# A minibinder against cytochrome c from Sulfurovum

The target was a cytochrome c from Sulfurovum sp., or possibly one domain of that protein. The site comprised its hydrophobic N-terminal helix, the loop that follows, and a helical surface formed later in the chain. The binder was a 93-residue minibinder that faced this site with its second and third helices.

Target sequence: MKNVTKLALTALFGFAMLTTTVDAGSINKGQKIYAEKIKGQCADKTGGDFAVAFKQKEWEDAFKTGNFEVKVKEVCPKIETYKEKWTPHLFEFAYEYAGDTGNEPAC

Starting binder sequence: SQADRLLAGLYRLLASGGHSPKKARDIIILIITVKILKGTYRRAMRAHRRKLKDPNLSPNERRAVEFQMERIQKAYKKYMDEFQEALRDLQAQ

Predicted complex (target, then binder):
Amino acid sequence: MKNVTKLALTALFGFAMLTTTVDAGSINKGQKIYAEKIKGQCADKTGGDFAVAFKQKEWEDAFKTGNFEVKVKEVCPKIETYKEKWTPHLFEFAYEYAGDTGNEPAC
Amino acid sequence: SQADRLLAGLYRLLASGGHSPKKARDIIILIITVKILKGTYRRAMRAHRRKLKDPNLSPNERRAVEFQMERIQKAYKKYMDEFQEALRDLQAQ
Repeated sequence: MKNVTKLALTALFGFAMLTTTVDAGSINKGQKIYAEKIKGQCADKTGGDFAVAFKQKEWEDAFKTGNFEVKVKEVCPKIETYKEKWTPHLFEFAYEYAGDTGNEPAC
Repeated sequence: SQADRLLAGLYRLLASGGHSPKKARDIIILIITVKILKGTYRRAMRAHRRKLKDPNLSPNERRAVEFQMERIQKAYKKYMDEFQEALRDLQAQ
């Protein structure tokens, strides 16, 4: 039970999440976009402090419903420039380092 | 494909009979899981390939779609390798 059932559930869960992303994103690109394009519009809040503002599910739900930019603006209300093409990357970064993950980005 | 070879091996093992209820259940769980992942993989890759044909796709959007396809392919291979290992373990029981 442990080996086969656990493997099956892990695969079904992991693969389902992988295949529901609208645009493939990069965590590293999201971190870079944050540092270069968002941080200065977010009172110099670090990428880690940005990402911990919401849990993984909150970031995911916003992304899946087309509301990711809205969620970003909740953390960074003074944003003047946001390009929708950043969304897949910023999502992956925020998701990886979300408030309930315990992960911390390198700078 | 690797998935088709896995399914063939699992069906053959199930058909050989004489299995404990637990072993039979494990074989059936693997069959169902491999089928679901194969179907999901094929649908996901088809959808991403369609997206890549969209004339309105920006360069960064295209790169994101291709990156996701690569991540999907790697995850699929990893799980198929793990299922193949599980089949070998069941065959050895």

All structures and binding effects described here are model predictions, and experiments might show something different. Each mutant was compared with the parent sequence, meaning the best design at that point.

## Contacts along helix 3

The first mutant combined Asn60Gln and Glu82Ala in binder helix 3, and the predicted effect was positive. The binder settled into a new position. Asn60 had rested against target Lys85, whereas the longer Gln60 met target Glu92, and Ala82 kept the contact that Glu82 had made with target Leu7. Binder Arg63, previously near the like charge of target Lys29, now lay against target Phe63 and Phe91 and formed a salt bridge with Glu92. That new setting plausibly explained the gain, though neither substitution could be credited alone. Both were carried forward.

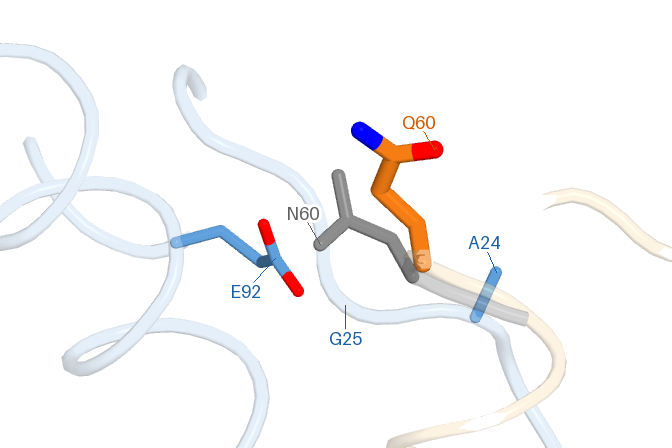
Asn60Gln near target Ala24, Gly25 and Glu92, with the old binder overlaid on the new pose, the old side chain in gray, the new one in orange and target residues in blue. Only one of the repeated predictions is pictured each time, with dashes for its possible hydrogen bonds; the discussion ignores those that don't recur across predictions.

Arg63Met had a strongly negative predicted effect. Methionine held none of the arginine's contacts with target Phe63, Phe91 and Glu92. The binder moved, and its Gln60, Ala64 and Phe67 lost contacts too. Arginine can lie against aromatic rings while pairing with a carboxylate, and a neutral side chain probably could not replace that combination.

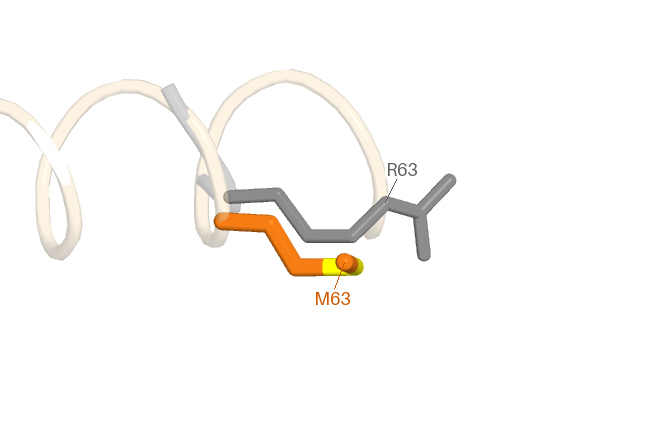
Arg63Met, with the old binder overlaid on the new pose and no target residue near enough to draw.

For Glu61Val, also in helix 3, the predicted effect was negative. Both side chains touched Ala24 in the target's loop, and binder Thr40 even gained a contact with target Thr19, so the contacts did not explain the decline.

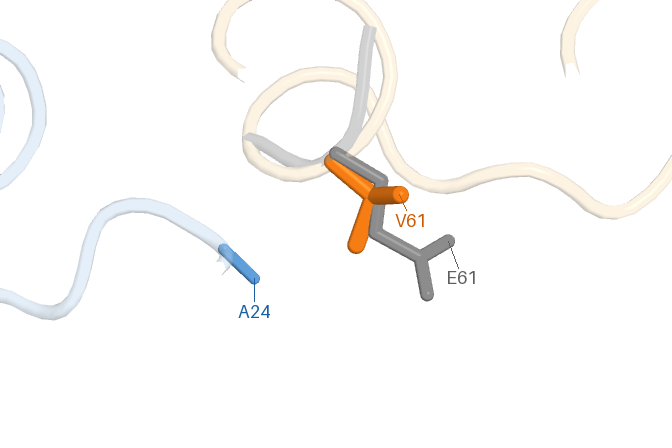
Glu61Val beside target Ala24.

## The target's N-terminal helix and adjoining loop

Leu37Ala in helix 2, together with Arg71Glu and Asp89Glu in helix 3, gave a negative predicted effect. Leu37 had covered target Ala11, Leu12 and Phe15, but alanine reached only Phe15. Arg71 had touched target Leu18 and formed a salt bridge with target Glu84, whereas Glu71 put a like charge beside that acid. Position 89 gave up a hydrogen bond to the backbone of target Met1 and only grazed it. The charge reversal was a likely contributor, but it was not tested separately.

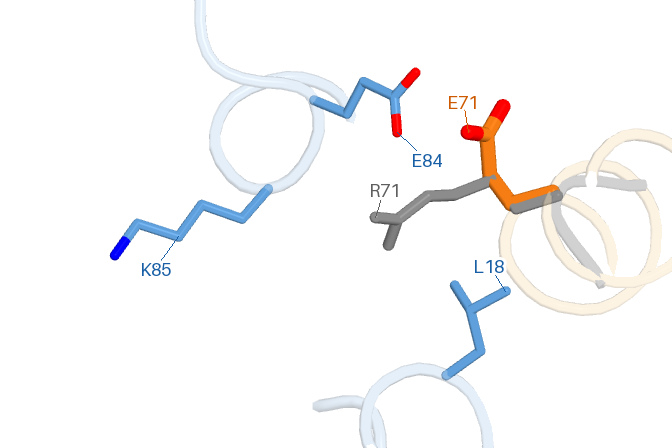
Arg71Glu with target Leu18, Glu84 and Lys85.

The predicted effect of combining Asp26Leu, Thr33Trp and Arg71Lys was strongly negative. The model could not place this mutant reliably, so its contacts were unknown. In the parent sequence, helix 2 had met target Val4 through Asp26, and target Ala8 and Leu12 through Thr33, while Arg71 paired with target Glu84. Tryptophan may have been too bulky between the closely fitted helices, although the other substitutions could also have mattered.

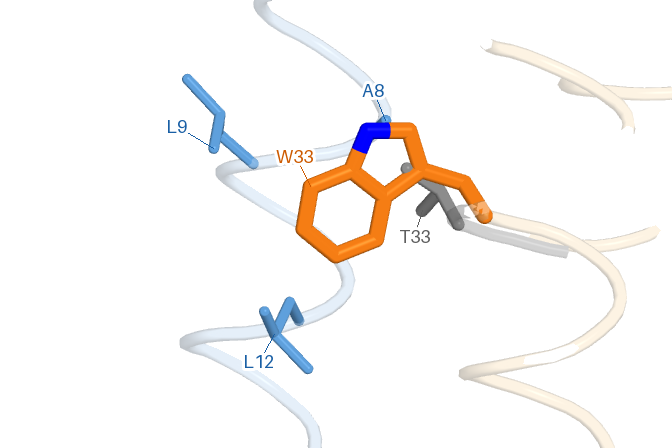
Thr33Trp with target Ala8, Leu9 and Leu12.

Gln68Glu, in helix 3, was negative in its predicted effect. Glutamine had hydrogen-bonded to the backbone of target Leu18 and Thr21, where the N-terminal helix runs into the loop. Glutamate still touched target Val22 but lost those bonds. The two side chains have nearly the same shape, so the likely difference was the amide's ability to donate hydrogen bonds to backbone carbonyls.

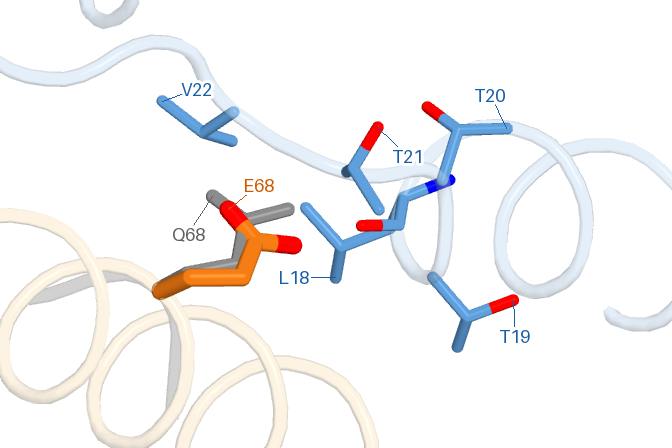
Gln68Glu beside the target segment from Leu18 to Val22.

## Around target Gly66 and Glu92

With Glu70Met, the predicted effect was positive. This helix 3 glutamate had made no lasting contact with the target, while methionine reached target Gly66. Binder Lys74 also gained a salt bridge with target Glu84. A flexible, nonpolar side chain may have suited the exposed backbone at the glycine, and removing the acid may have freed Lys74 to pair with the target. This mutant became the parent sequence.

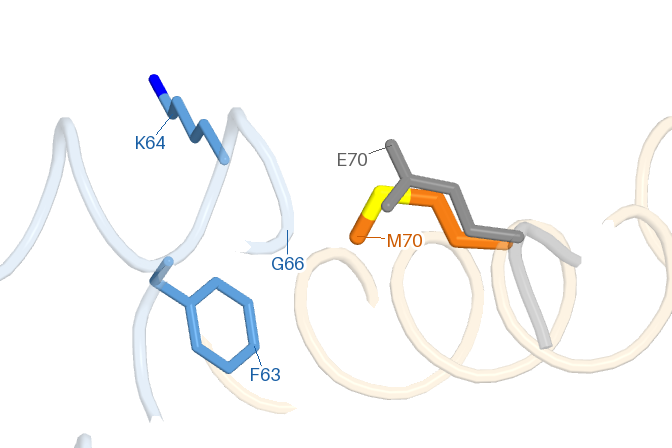
Glu70Met with target Phe63, Lys64 and Gly66.

Gln60Asp produced a large negative predicted effect. Glutamine had rested against target Glu92, but aspartate found no stable partner, and the binder changed position. Its Arg63 left target Phe63 and Phe91, and its Glu61 left target Ala24, while His48 picked up target Val22. A short, acidic side chain was probably a poor neighbor for Glu92.

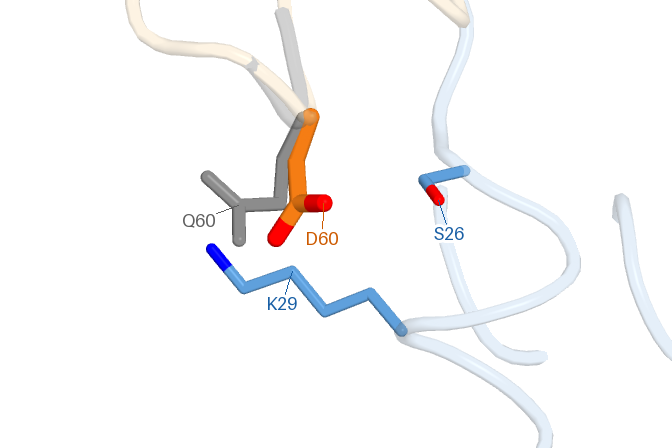
Gln60Asp near target Ser26 and Lys29, with the old binder overlaid on the new pose.

## Around target Phe15 and Ala24

The helix 2 pair Leu37Val and Tyr41Phe had an essentially neutral predicted effect and was not kept. Valine retained target Phe15 but no longer reached Ala11 or Leu12. Phe41 touched Phe15 as tyrosine had, suggesting that the hydroxyl was dispensable. Alanine at position 37 had shed the same contacts as valine, which hinted that the earlier decline owed more to its companion substitutions.

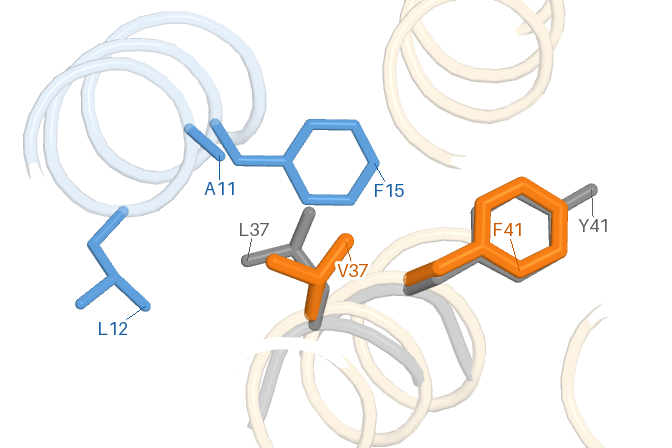
Leu37Val and Tyr41Phe with target Ala11, Leu12 and Phe15.

When Gln60Asp was paired with Arg71Lys, the predicted effect was strongly negative. Asp60 left target Glu92 and only brushed the loop from Ala24 to Ser26. Lys71 stayed against target Leu18 but, despite its positive charge, did not keep the salt bridge with target Glu84. Binder Arg63 lost its own bridge to Glu92 as well. Since Gln60Asp alone had been very costly, the lysine's share was uncertain.

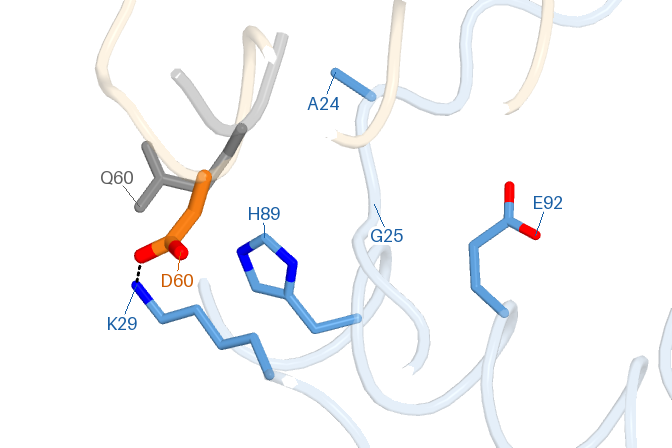
Gln60Asp with target Ala24, Gly25, Lys29, His89 and Glu92.

A mutant carrying Tyr41Phe, Ala64Gln and Tyr76Arg showed a large negative predicted effect. Ala64 had touched only target Ala24, while glutamine spread across Val22, Asp23 and Ala24 and hydrogen-bonded to the Val22 backbone. However, binder Glu61 lost Ala24. At target Phe15, Phe41 stayed in contact, but Arg76 hardly reached the ring that Tyr76 had covered, and binder Tyr79 lost it too. Tyr41Phe had been tolerated earlier, so crowding at the loop or poorer burial of Phe15 seemed the likelier cause.

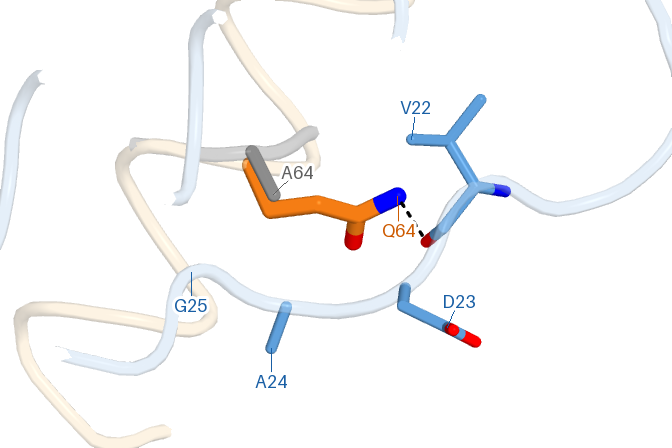
Ala64Gln against target Val22, Asp23, Ala24 and Gly25.

## The surface around target Phe63 and Phe91

For Arg63Ile, the predicted effect was strongly negative. Like methionine, isoleucine made no sustained contact where arginine had engaged target Phe63, Phe91 and Glu92. Binder Glu61, Phe67 and Gln68 also lost contacts, suggesting that the arginine helped hold this whole stretch of helix 3 in place.

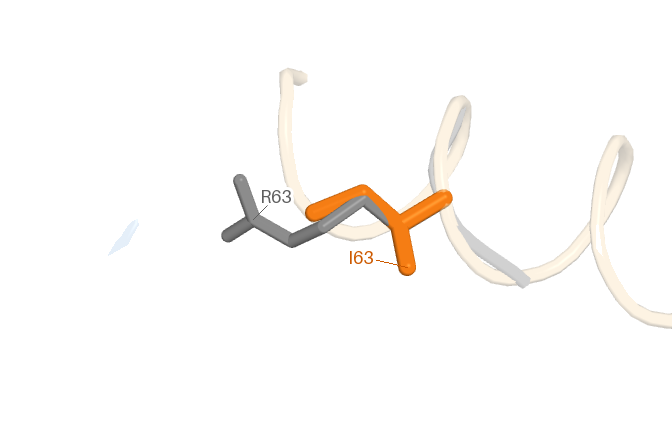
Arg63Ile, with the old binder overlaid on the new pose and no target residue within drawing range.

Glu61Met, Arg63Gly and Phe67Asn together had a strongly negative predicted effect. Glycine lost all of the arginine's contacts. Phe67 had spanned target Phe63, Glu84, Thr87 and Pro88, but the small, polar asparagine held none of them. The binder was displaced, and position 61 moved from target Ala24 to target Phe63. Removing two large side chains from the same helix face probably left too little to grip this surface, though their separate costs were unresolved.

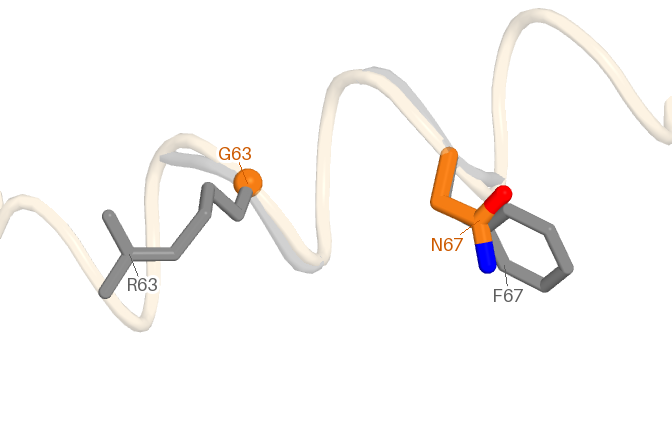
Phe67Asn and Arg63Gly, with the old binder overlaid on the new pose and no target residue close enough to show.

The predicted effect of Glu61Asp with Arg63Phe was also large and negative. The new phenylalanine kept target Phe63 and Phe91 and added target Glu60, Lys64 and Tyr95, but could not form the salt bridge with Glu92. The shorter Asp61 only skimmed target Ala24, and binder Lys74 lost its bridge to target Glu84. Broader contact apparently did not make up for the lost charge pairs, although Glu61Asp may have contributed.

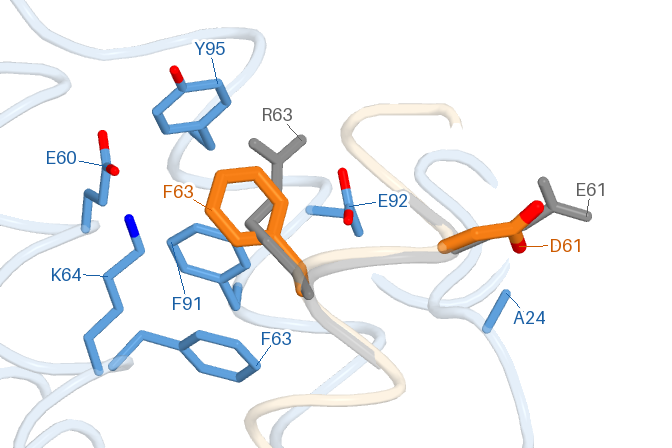
Arg63Phe and Glu61Asp with target Ala24, Glu60, Phe63, Lys64, Phe91, Glu92 and Tyr95.

Combining Arg63Val, Ile72Pro and Tyr79Phe gave a strongly negative predicted effect. No dependable binding arrangement emerged. In the parent sequence, Ile72 had lain against target Phe15, Leu18 and Thr19, and Tyr79 against target Ala11 and Phe15. Losing Arg63 and placing a helix-breaking proline in helix 3 were both plausible causes, so little could be learned about Tyr79Phe.

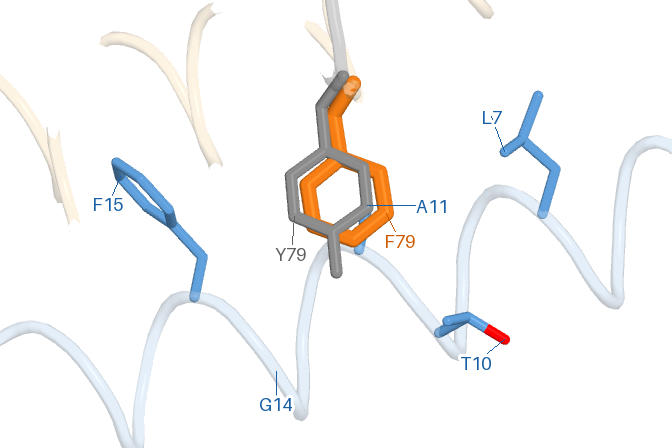
Tyr79Phe near target Leu7, Thr10, Ala11, Gly14 and Phe15, with the mutant overlaid on the earlier design's pose.

## Contacts along helix 2

Leu37Phe left predicted binding about unchanged and was not carried forward. Phenylalanine touched target Ala11, Leu12 and Phe15 just as leucine had, while binder Ala82 lost target Leu7. Together with the valine result, this suggested that position 37 accepted nonpolar side chains of quite different sizes.

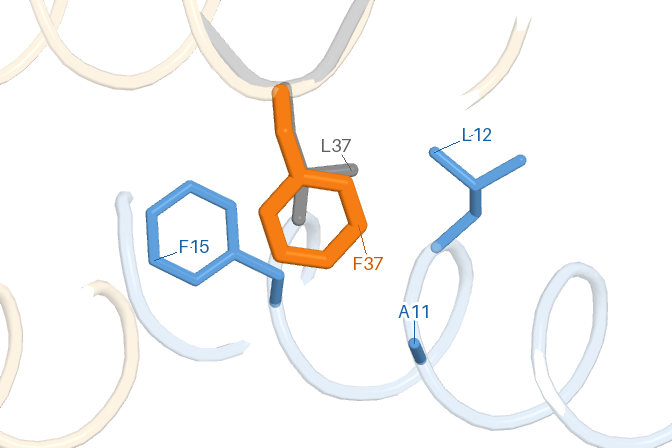
Leu37Phe against target Ala11, Leu12 and Phe15.

Arg50Glu and Lys51Arg in helix 2, with Ala92Ser in helix 3, had a positive predicted effect. Lys51 had not engaged the target consistently, whereas Arg51 hydrogen-bonded to the backbone of target Val22. Binder positions 50 and 92 made no persistent target contact before or after. Arginine's reach and hydrogen-bond donors offered a plausible explanation, but no mutant isolated it. All three substitutions were kept.

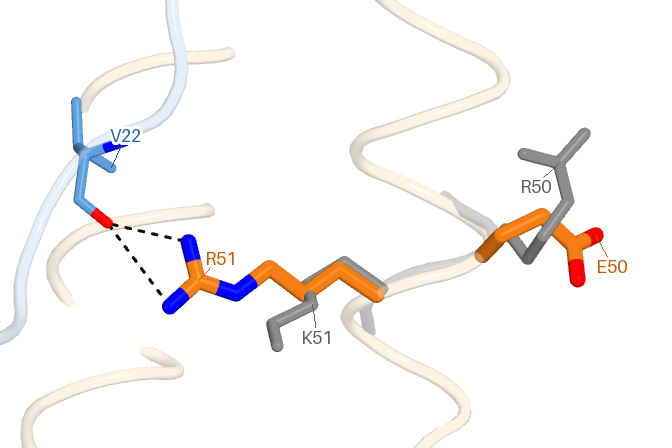
Lys51Arg and Arg50Glu near target Val22.

## The final design

The best design carried Arg50Glu, Lys51Arg, Asn60Gln, Glu70Met, Glu82Ala and Ala92Ser. Its predicted binding was far better than that of the starting binder, and its interface was modelled with confidence.

Final binder sequence: SQADRLLAGLYRLLASGGHSPKKARDIIILIITVKILKGTYRRAMRAHRERLKDPNLSPQERRAVEFQMMRIQKAYKKYMDAFQEALRDLQSQ

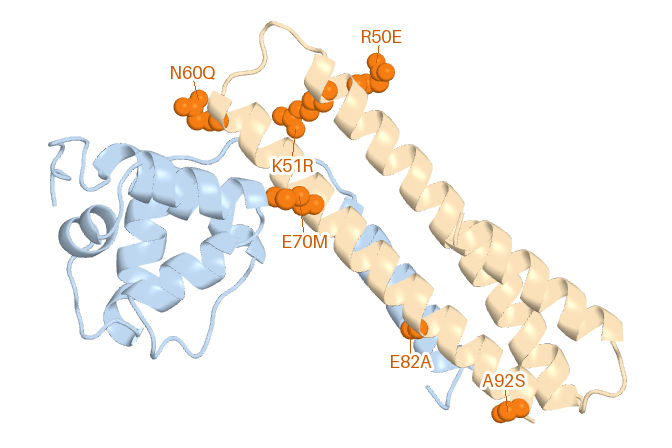
The whole final complex, with the target in pale blue, the binder in pale orange and side chains that differ from the start as orange spheres.

## What the predictions favored

The clearest preference was for arginine at binder position 63, lying against target Phe63 and Phe91 and pairing with Glu92. Every mutant that replaced it fared far worse, even when an aromatic ring kept the nonpolar contacts. Nearby, the predictions favored glutamine over aspartate at binder position 60, glutamate over valine at 61, and methionine over glutamate at 70. Binder Phe67 and Arg71 covered the area around target Glu84 and seemed worth keeping, although they were changed only alongside other residues.

The target's N-terminal helix was met by largely nonpolar side chains, with binder Leu37, Tyr41, Ile72, Tyr76 and Tyr79 surrounding target Phe15. Position 37 tolerated some variation in size. Toward the loop, the predictions favored hydrogen-bond donors facing the target backbone, namely binder Gln68 and, less certainly, Arg51.

The main things to avoid were the loss of binder Arg63 and acidic side chains at binder positions 60 and 68. Combined mutants gave more tentative warnings against an acid at 71, bulk at 33 or 64, proline at 72 and arginine at 76.